Side-chain changes in a minibinder directed at MraZ

The target is MraZ, a bacterial transcriptional regulator, here from the Piscirickettsiaceae. The binder is a helical miniprotein of 69 residues. All structures and outcomes described below are computed, with binding judged from models of the complex and never measured.

The target sequence is: MNIDAKGRIAIPKKYRDYLQDEHESTLYVSFDTANECLNIYPQKQWLQFEAKLMSLPNTNPTIRKMQRLMIGRVNEQILDIQGRINVGPQHIERMGFSKEVILVGQGKRFELWDKAIWDQDGEESLNAEELQQLGELLPDFSF

The starting binder is: SPEMQRLANELAEIVVEFHKKVTDEKAFLQLLKYMQDFLFADEEDIEEAAEEFKRKAAKLMAEALRRQQ

Predicted structure:
């Protein structure tokens, strides 16, 4: 799929239908800690994750660093009526996204990858059967 | 839950030990990705997720310490 001129991506219909059924219109966009992709979370999953992370004893400087790295660069984005979210210019620039991107479900979240980088890591694109199988799983929790 | 909190605290101690011993910042950021995966696990899967974190963390630490020699 393509990032549009305003920095938005269209969420595929299967995922929009899932989000609508769960009454989720708010997504959280954050950097992956390894900086390989962007992570996109439904609000419910993000809040549960945040609660677990912030329950850790934060008197240790390493734990505070972990908390900052996992939370400190998150952007809240609202799904518009056309099923799009803004990725954010800072996220696009830092990831070096070209116009073409790949959205992949990963359990409770999406991963947003630059297509050229995604194709480099795997000469094997998902075939039609793999895409169909993936699509059957993603409406529930595999975004 | 008390079980999730116990495991989260246990794994957090591993993160602290890793940070003390490993100087490679990229390796540390990779460990944090593994920790994030654990923190997103469902309650019913948390023991398996914790074991997966431990396996990945041990491998990552061994590789990183070898490179520091």
């Amino acid at each position: 799929m393509n990032i549009d001129a305003k920095g938005r991506i269209a969420i595929p219909k299967k995922y929009r239908d899932y989000l609508q059924d769960e009454h989720e219109s708010t997504l959280y966009v954050s950097f992956d800690t390894a900086n390989e992709c962007l992570n996109i979370y439904p609000q419910k999953q993000w809040l549960q994750f945040e609660a677990k992370l912030m329950s850790l004893p934060n008197t240790n400087p390493t734990i505070r660093k972990m908390q900052r790295l996992m939370i400190g660069r998150v952007n809240e984005q609202i799904l518009d009526i056309q099923g799009r979210i803004n990725v954010g210019p800072q996220h696009i620039e830092r990831m070096g996204f070209s116009k073409e991107v790949i959205l992949v479900g990963q359990g409770k979240r999406f991963e947003l990858w630059d297509k050229a980088i995604w194709d480099q890591d795997g000469e094997e694109s998902l075939n039609a059967e793999e895409l169909q199988q993936l699509g059957e799983l993603l409406p529930d929790f595999s975004f | 839950s008390p079980e999730m909190q116990r495991l989260a605290n246990e794994l957090a101690e591993i993160v602290v030990e890793f940070h003390k011993k490993v100087t490679d910042e990229k390796a540390f950021l990779q460990l944090l990705k593994y920790m994030q995966d654990f923190l997103f696990a469902d309650e019913e899967d948390i023991e398996e997720a914790a074991e997966e974190f431990k396996r990945k963390a041990a491998k990552l630490m061994a590789e990183a310490l070898r490179r520091q020699q």

The site on MraZ centres on a hydrophobic, helical surface formed by Phe49, Leu53, Leu56, Met66, Leu69 and Met70. Around it lie Lys52, Thr62 and Lys65, a loop containing Asp32 and Thr33, and Tyr41, Lys108 and Arg109. The binder engages this site with its first two helices. Each variant is made from, and compared with, the best design so far, called the baseline.

The predicted outcome for K33R, set against the starting design, is a wash. Lys33, on the binder's second helix, forms salt bridges with target Asp32 and Glu36 and a backbone hydrogen bond with Thr33. Arginine retains only the pairing with Asp32, while lying against Ala34 and the like-charged Arg109. Either basic residue appears adequate beside this acidic loop, and lysine stays.

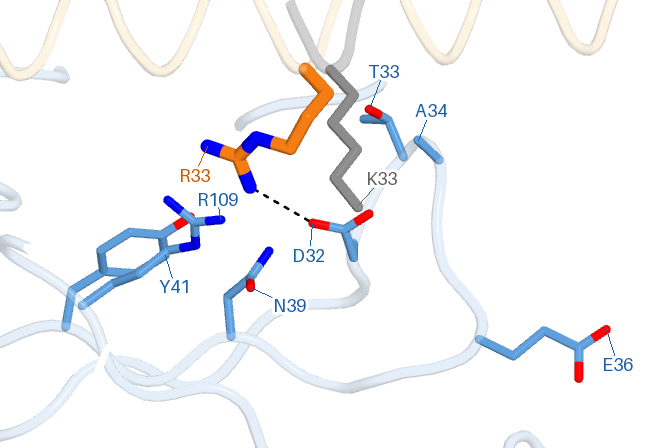
The K33R change near target Asp32, Glu36 and Arg109, with the old side chain in gray, the new one in orange and target residues in blue. These views use one predicted model apiece and draw its polar contacts as dashes; the text goes by what most predictions agree on, which may be fewer bonds.

Once E25Y is introduced, the binder is predicted to be neither tighter nor weaker. Glu25, early in the second helix, forms a salt bridge with target Lys65, whereas tyrosine simply rests against that lysine. Nonpolar contact may compensate for the lost charge pair, or the pair may be worth little.

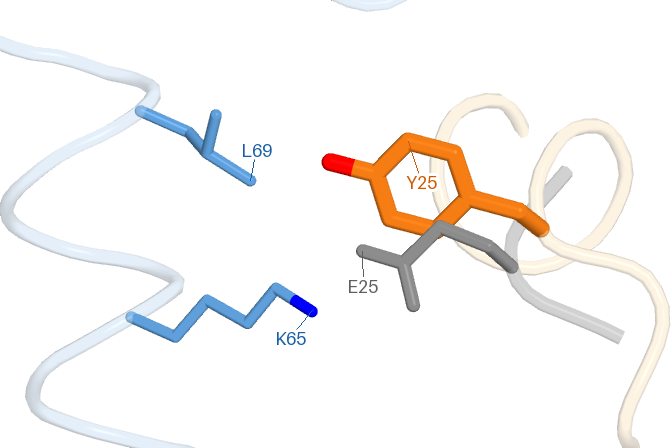
The E25Y change beside target Lys65 and Leu69.

Predicted binding after E25D is likewise unchanged. Aspartate keeps the negative charge but is shorter, and it makes no lasting contact with the target. Since nothing replaces the bridge to Lys65 this time, that interaction is probably dispensable. The baseline retains Glu25.

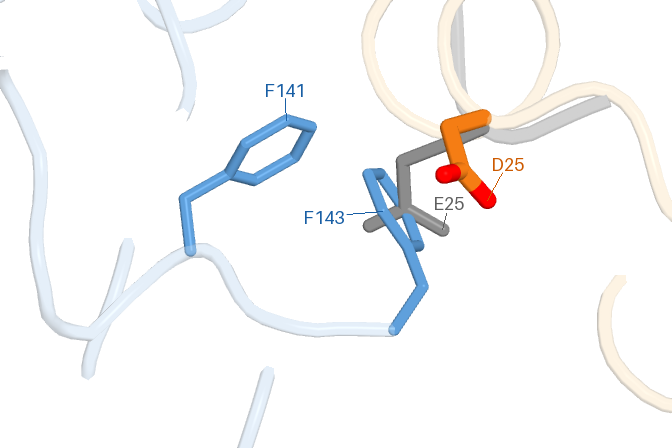
The E25D change, with the old binder overlaid on the new pose and target Phe141 and Phe143 drawn.

The variant combining L32V and F40M is predicted to bind better. Both positions lie on the second helix. Leu32 contacts target Met66 and Leu69, and the smaller valine keeps these while adding Thr33 and Met70. Methionine preserves the contacts of Phe40 with target Tyr41, Gln45 and Phe49, and adds a backbone hydrogen bond with Gln45. Elsewhere, binder Leu29 settles against Thr33 and Leu69, and binder Leu39 reaches Met70. A smaller side chain and a more flexible one may let the helix seat more closely, although their shares cannot be separated. Both changes enter the baseline.

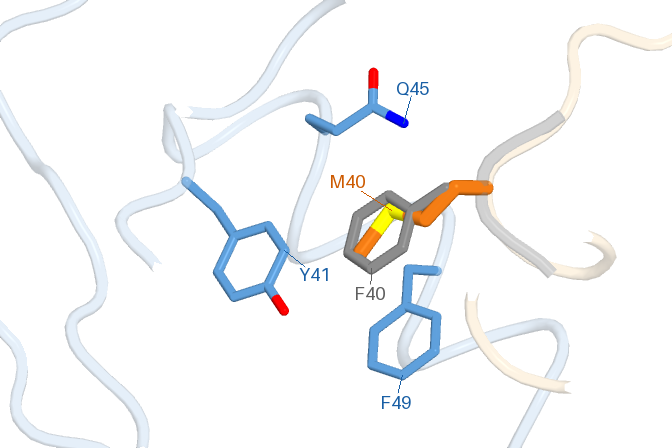
The F40M change among target Tyr41, Gln45 and Phe49.

What I46A does to predicted binding is essentially nothing. Position 46 belongs to the binder's third helix, where neither isoleucine nor alanine engages MraZ consistently. Trimming it therefore removes no interaction with the target, and the change is not kept.

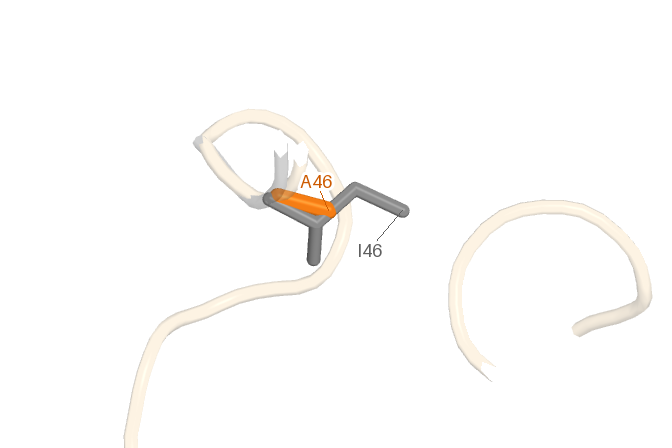
The I46A change, with the old binder overlaid on the new pose and no target residue near enough to draw.

For A8G, the computed result is neither a gain nor a loss. Ala8, on the first helix, only grazes target Leu56, as does glycine. Binder Asn9 gains contact with Pro57 while binder Ala12 loses contact with Leu56, an exchange that apparently costs little. Alanine, generally the better helix former, remains.

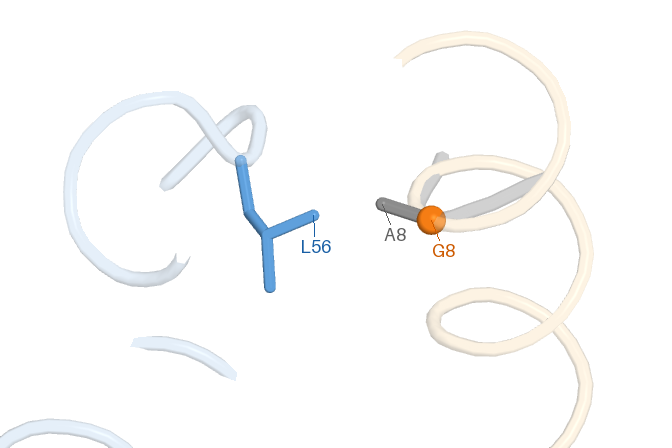
The A8G change next to target Leu56.

With Q36H in place, the design becomes a tighter binder in the prediction. Gln36, on the second helix, forms a hydrogen bond with target Tyr41 and lies against Phe49 and Met70. Histidine keeps the hydrogen bond and the Phe49 contact but exchanges Met70 for Arg109. Binder Met40 now meets Lys108, while Leu39 loses target Met70 and Ala41 loses its backbone hydrogen bond with target Lys52. A compact ring that is both flat and polar plausibly suits this junction of aromatic and charged residues. Q36H is carried forward.

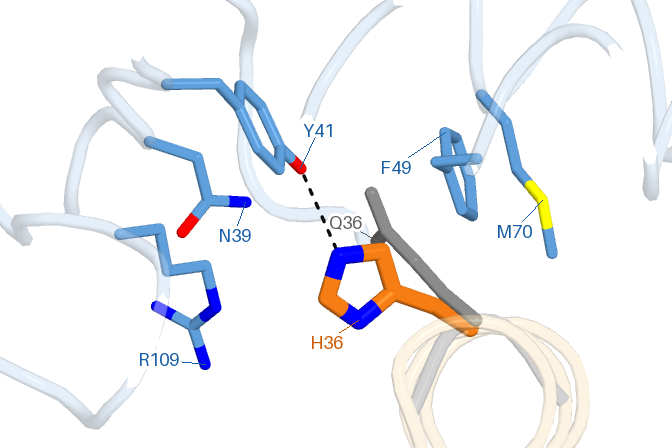
The Q36H change amid target Tyr41, Phe49, Met70 and Arg109.

Modelled binding after M35F is about the same as that of the new baseline. Met35 projects from the second helix onto target Met66 and Met70. Phenylalanine holds both and extends to Leu56, but binder Phe28 loses contact with Leu69. The hydrophobic surface seems to accept the ring without rewarding it, so methionine stays.

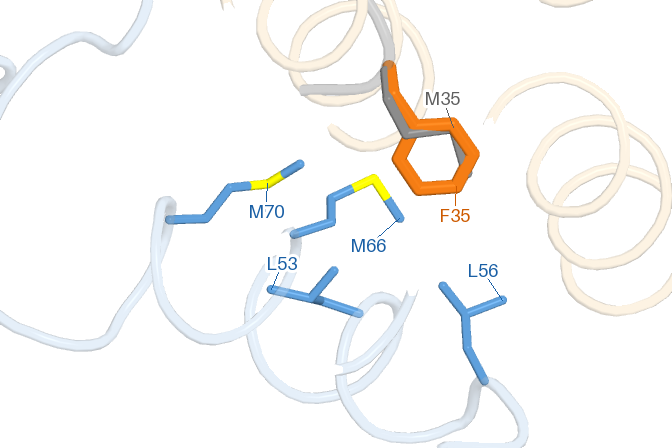
The M35F change facing target Leu56, Met66 and Met70.

The A8V variant is expected to bind about as well as the baseline. Valine turns alanine's glancing approach to target Leu56 into a real contact. Binder Leu39 regains Met70 and Ala41 regains its bond with Lys52, while Phe28 parts from Leu69. With glycine, alanine and valine all comparable, position 8 looks permissive towards small residues, and it is left alone.

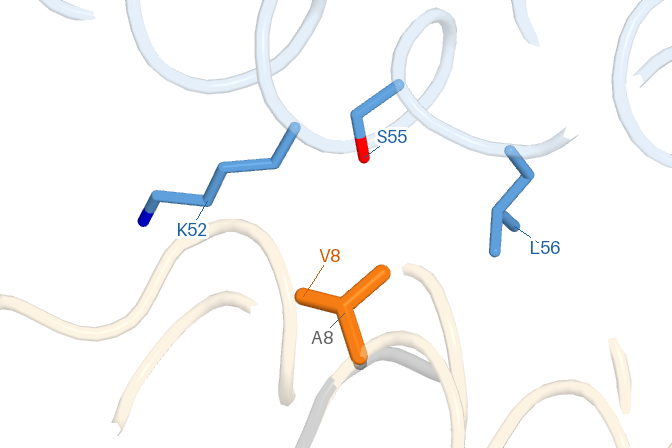
The A8V change near target Lys52, Ser55 and Leu56, with the old binder overlaid on the new pose.

The effect of M35W is to reduce predicted binding sharply. Like phenylalanine, tryptophan keeps methionine's contacts with target Met66 and Met70 and adds Leu56. Binder Ala12 loses Leu56, but that also happens harmlessly with A8G, so the contacts alone do not explain the drop. The larger indole may exceed the space available. The change is discarded.

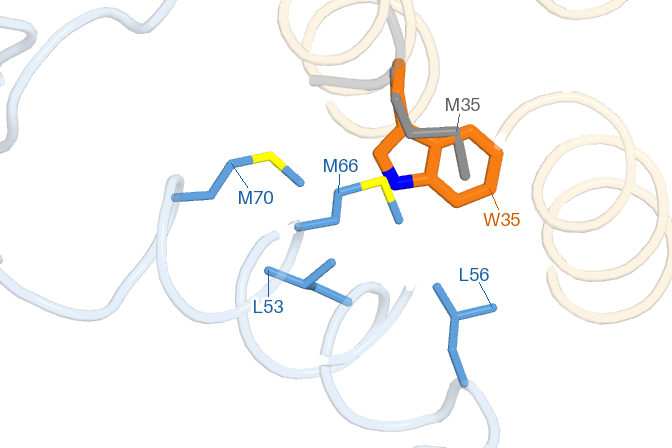
The M35W change against target Leu53, Leu56, Met66 and Met70.

Taken together, T23K and M61Q amount to a wash in predicted binding. Position 23 lies in the loop after the binder's first helix, and position 61 in its third helix. Neither engages the target persistently before or after, so the new lysine and glutamine find no partner there. Neither is adopted.

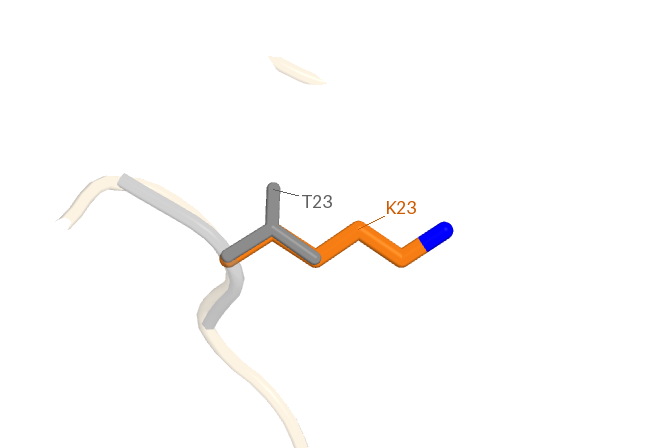
The T23K change, with no target residue close enough to be shown.

Once V16Q and V32L are introduced, the binder is predicted to be weaker. Val16, on the first helix, lies against target Asn60, Thr62 and Ile63, and glutamine keeps these while adding a hydrogen bond to Asn60. Restoring leucine at 32 retains target Thr33 and Met66 but trades Met70 for Leu69. Binder Phe28 and Leu29 both lose Leu69 and Met35 loses Met70, although Ala41 recovers its bond with Lys52. Leucine may crowd its neighbours off the hydrophobic surface, or glutamine may be costly to bury, and the pair cannot distinguish these explanations. Both valines stay.

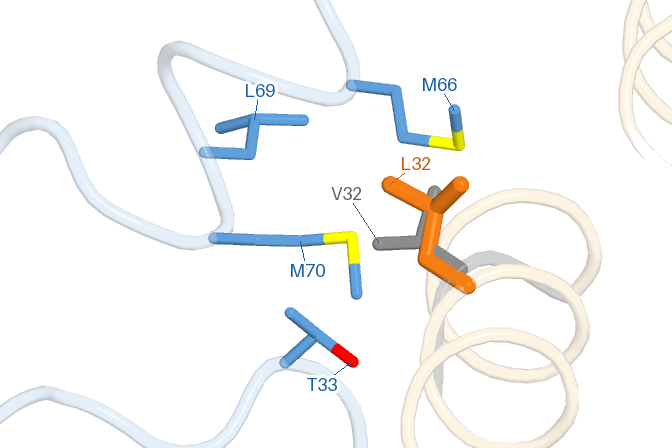
The V32L change among target Thr33, Met66, Leu69 and Met70.

Computed binding after H19F and H36Y is greatly reduced. His19, on the first helix, forms a hydrogen bond with target Thr62, whereas phenylalanine only leans on Thr62 and Lys65. Tyrosine at 36 still touches Tyr41 and Phe49, but gives up histidine's hydrogen bond to Tyr41 and its contact with Arg109. It instead reaches Met70 and bonds to that residue's backbone. Among other shifts, binder Met40 loses its hold on Lys108 and Glu25 its bridge to Lys65. The longer ring at 36 may displace this end of the helix, though either change could be responsible. Both are dropped.

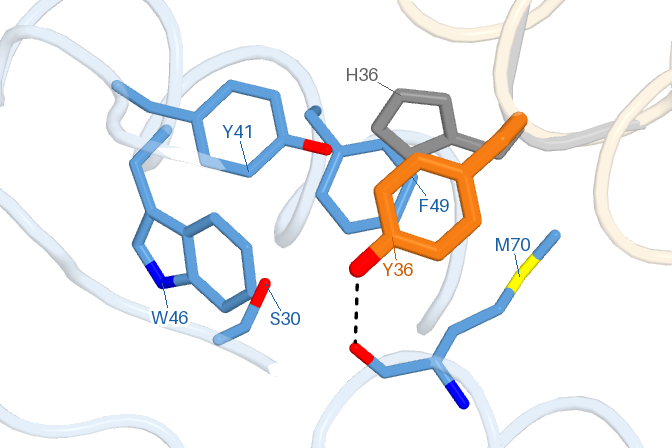
The H36Y change near target Tyr41, Phe49 and Met70, with the old binder overlaid on the new pose.

The H19Y variant binds about equally to the baseline, according to the model. Tyrosine, like phenylalanine, lies against target Thr62 and Lys65 without histidine's hydrogen bond. That bond thus appears unnecessary, which points towards H36Y as the source of the preceding loss, although H19F is not tested alone. His19 is retained.

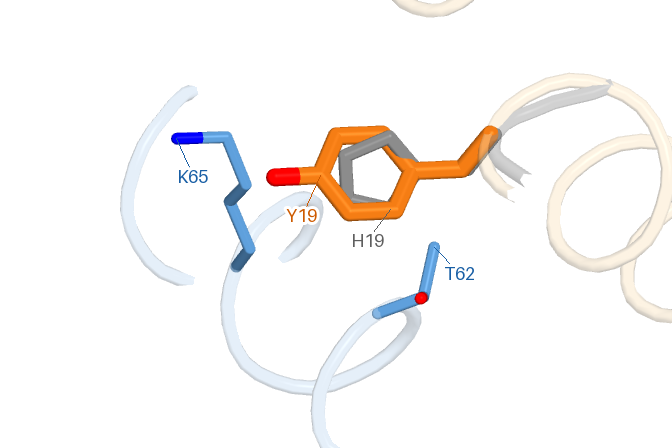
The H19Y change beside target Thr62 and Lys65.

What L29I and M35L together do to predicted binding is reduce it severely. Leu29, on the second helix, contacts target Thr33 and Leu69 and makes a backbone hydrogen bond with Thr33. Isoleucine touches Thr33 and Ala34, losing both Leu69 and that bond. Leucine at 35 keeps methionine's partners, Met66 and Met70. Binder Lys33 also shifts, losing its own backbone bond with Thr33 while gaining a salt bridge with Glu36. Branching near the backbone at 29 may upset the fit against the target loop, but a poor fit of leucine at 35 cannot be excluded. Neither change is kept.

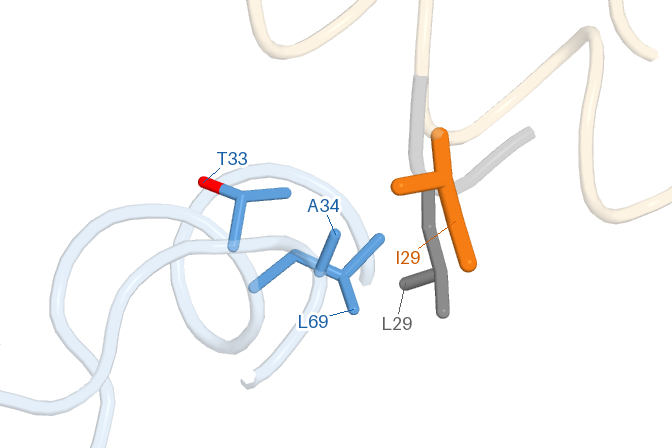
The L29I change near target Thr33, Ala34 and Leu69.

The predicted outcome for Q5L, relative to the baseline, is no real difference. Gln5, near the start of the first helix, forms a hydrogen bond with target Ser55, which leucine merely brushes. Binder His36 meanwhile gains contact with Met70. The peripheral hydrogen bond seems to contribute little, and the baseline stands.

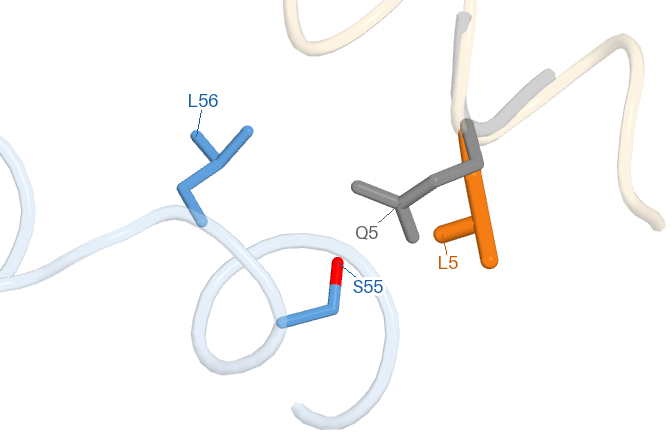
The Q5L change next to target Ser55 and Leu56.

With Q30M, the binder is expected to become neither stronger nor weaker. Gln30, on the second helix, scarcely reaches target Ala34, while methionine rests against it. An alanine offers little surface to bury, which may explain the lack of benefit. The change is not adopted.

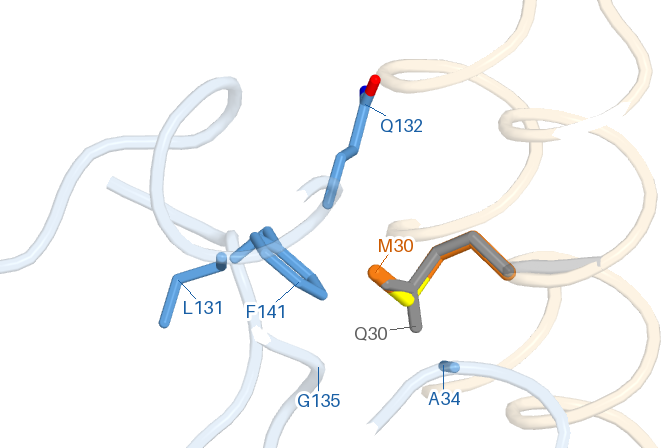
The Q30M change with target Ala34, Leu131 and Phe141 among the residues drawn, and the old binder overlaid on the new pose.

The best design overall carries L32V, Q36H and F40M. It is predicted to bind better than the starting design, and its interface is modelled with confidence.

Its sequence is: SPEMQRLANELAEIVVEFHKKVTDEKAFLQLVKYMHDFLMADEEDIEEAAEEFKRKAAKLMAEALRRQQ

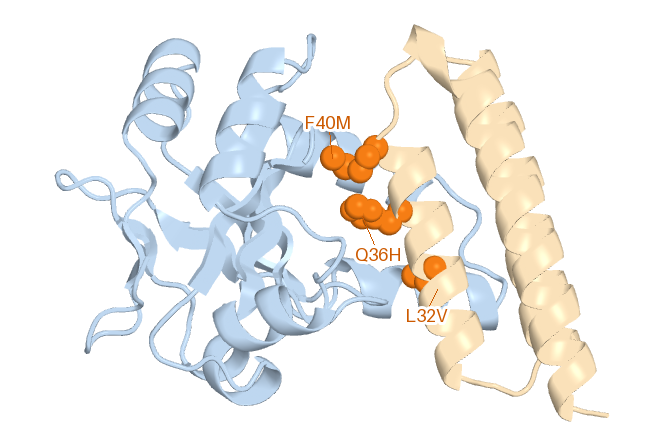
The whole final complex, with the target in pale blue, the binder in pale orange and the side chains that differ from the start as orange spheres.

Against MraZ, the predictions favor a second helix that fits the hydrophobic surface closely with side chains of moderate size. Binder Phe28, Leu29, Val32, Met35 and Leu39 together cover target Phe49, Leu53, Met66, Leu69 and Met70, with Leu29 and Lys33 also holding the Thr33 loop. Valine at 32 and flexible methionine at 40 are favored as a pair. Position 36 does best with histidine, a compact polar ring that bonds to Tyr41 and lies against Phe49 and Arg109. Position 35 accepts methionine or phenylalanine. On the first helix, Val15 and Val16 add nonpolar contact with Met66 and Ile63, and position 19 accepts histidine or tyrosine.

The predictions argue against tryptophan at 35, and against the combinations of Phe19 with Tyr36, Ile29 with Leu35, and Gln16 with Leu32. The changes tried at positions 5, 8, 25 and 30, and away from the interface, make little computed difference. What the models reward is the fit of the central side chains, more than added bulk or extra contacts at the rim.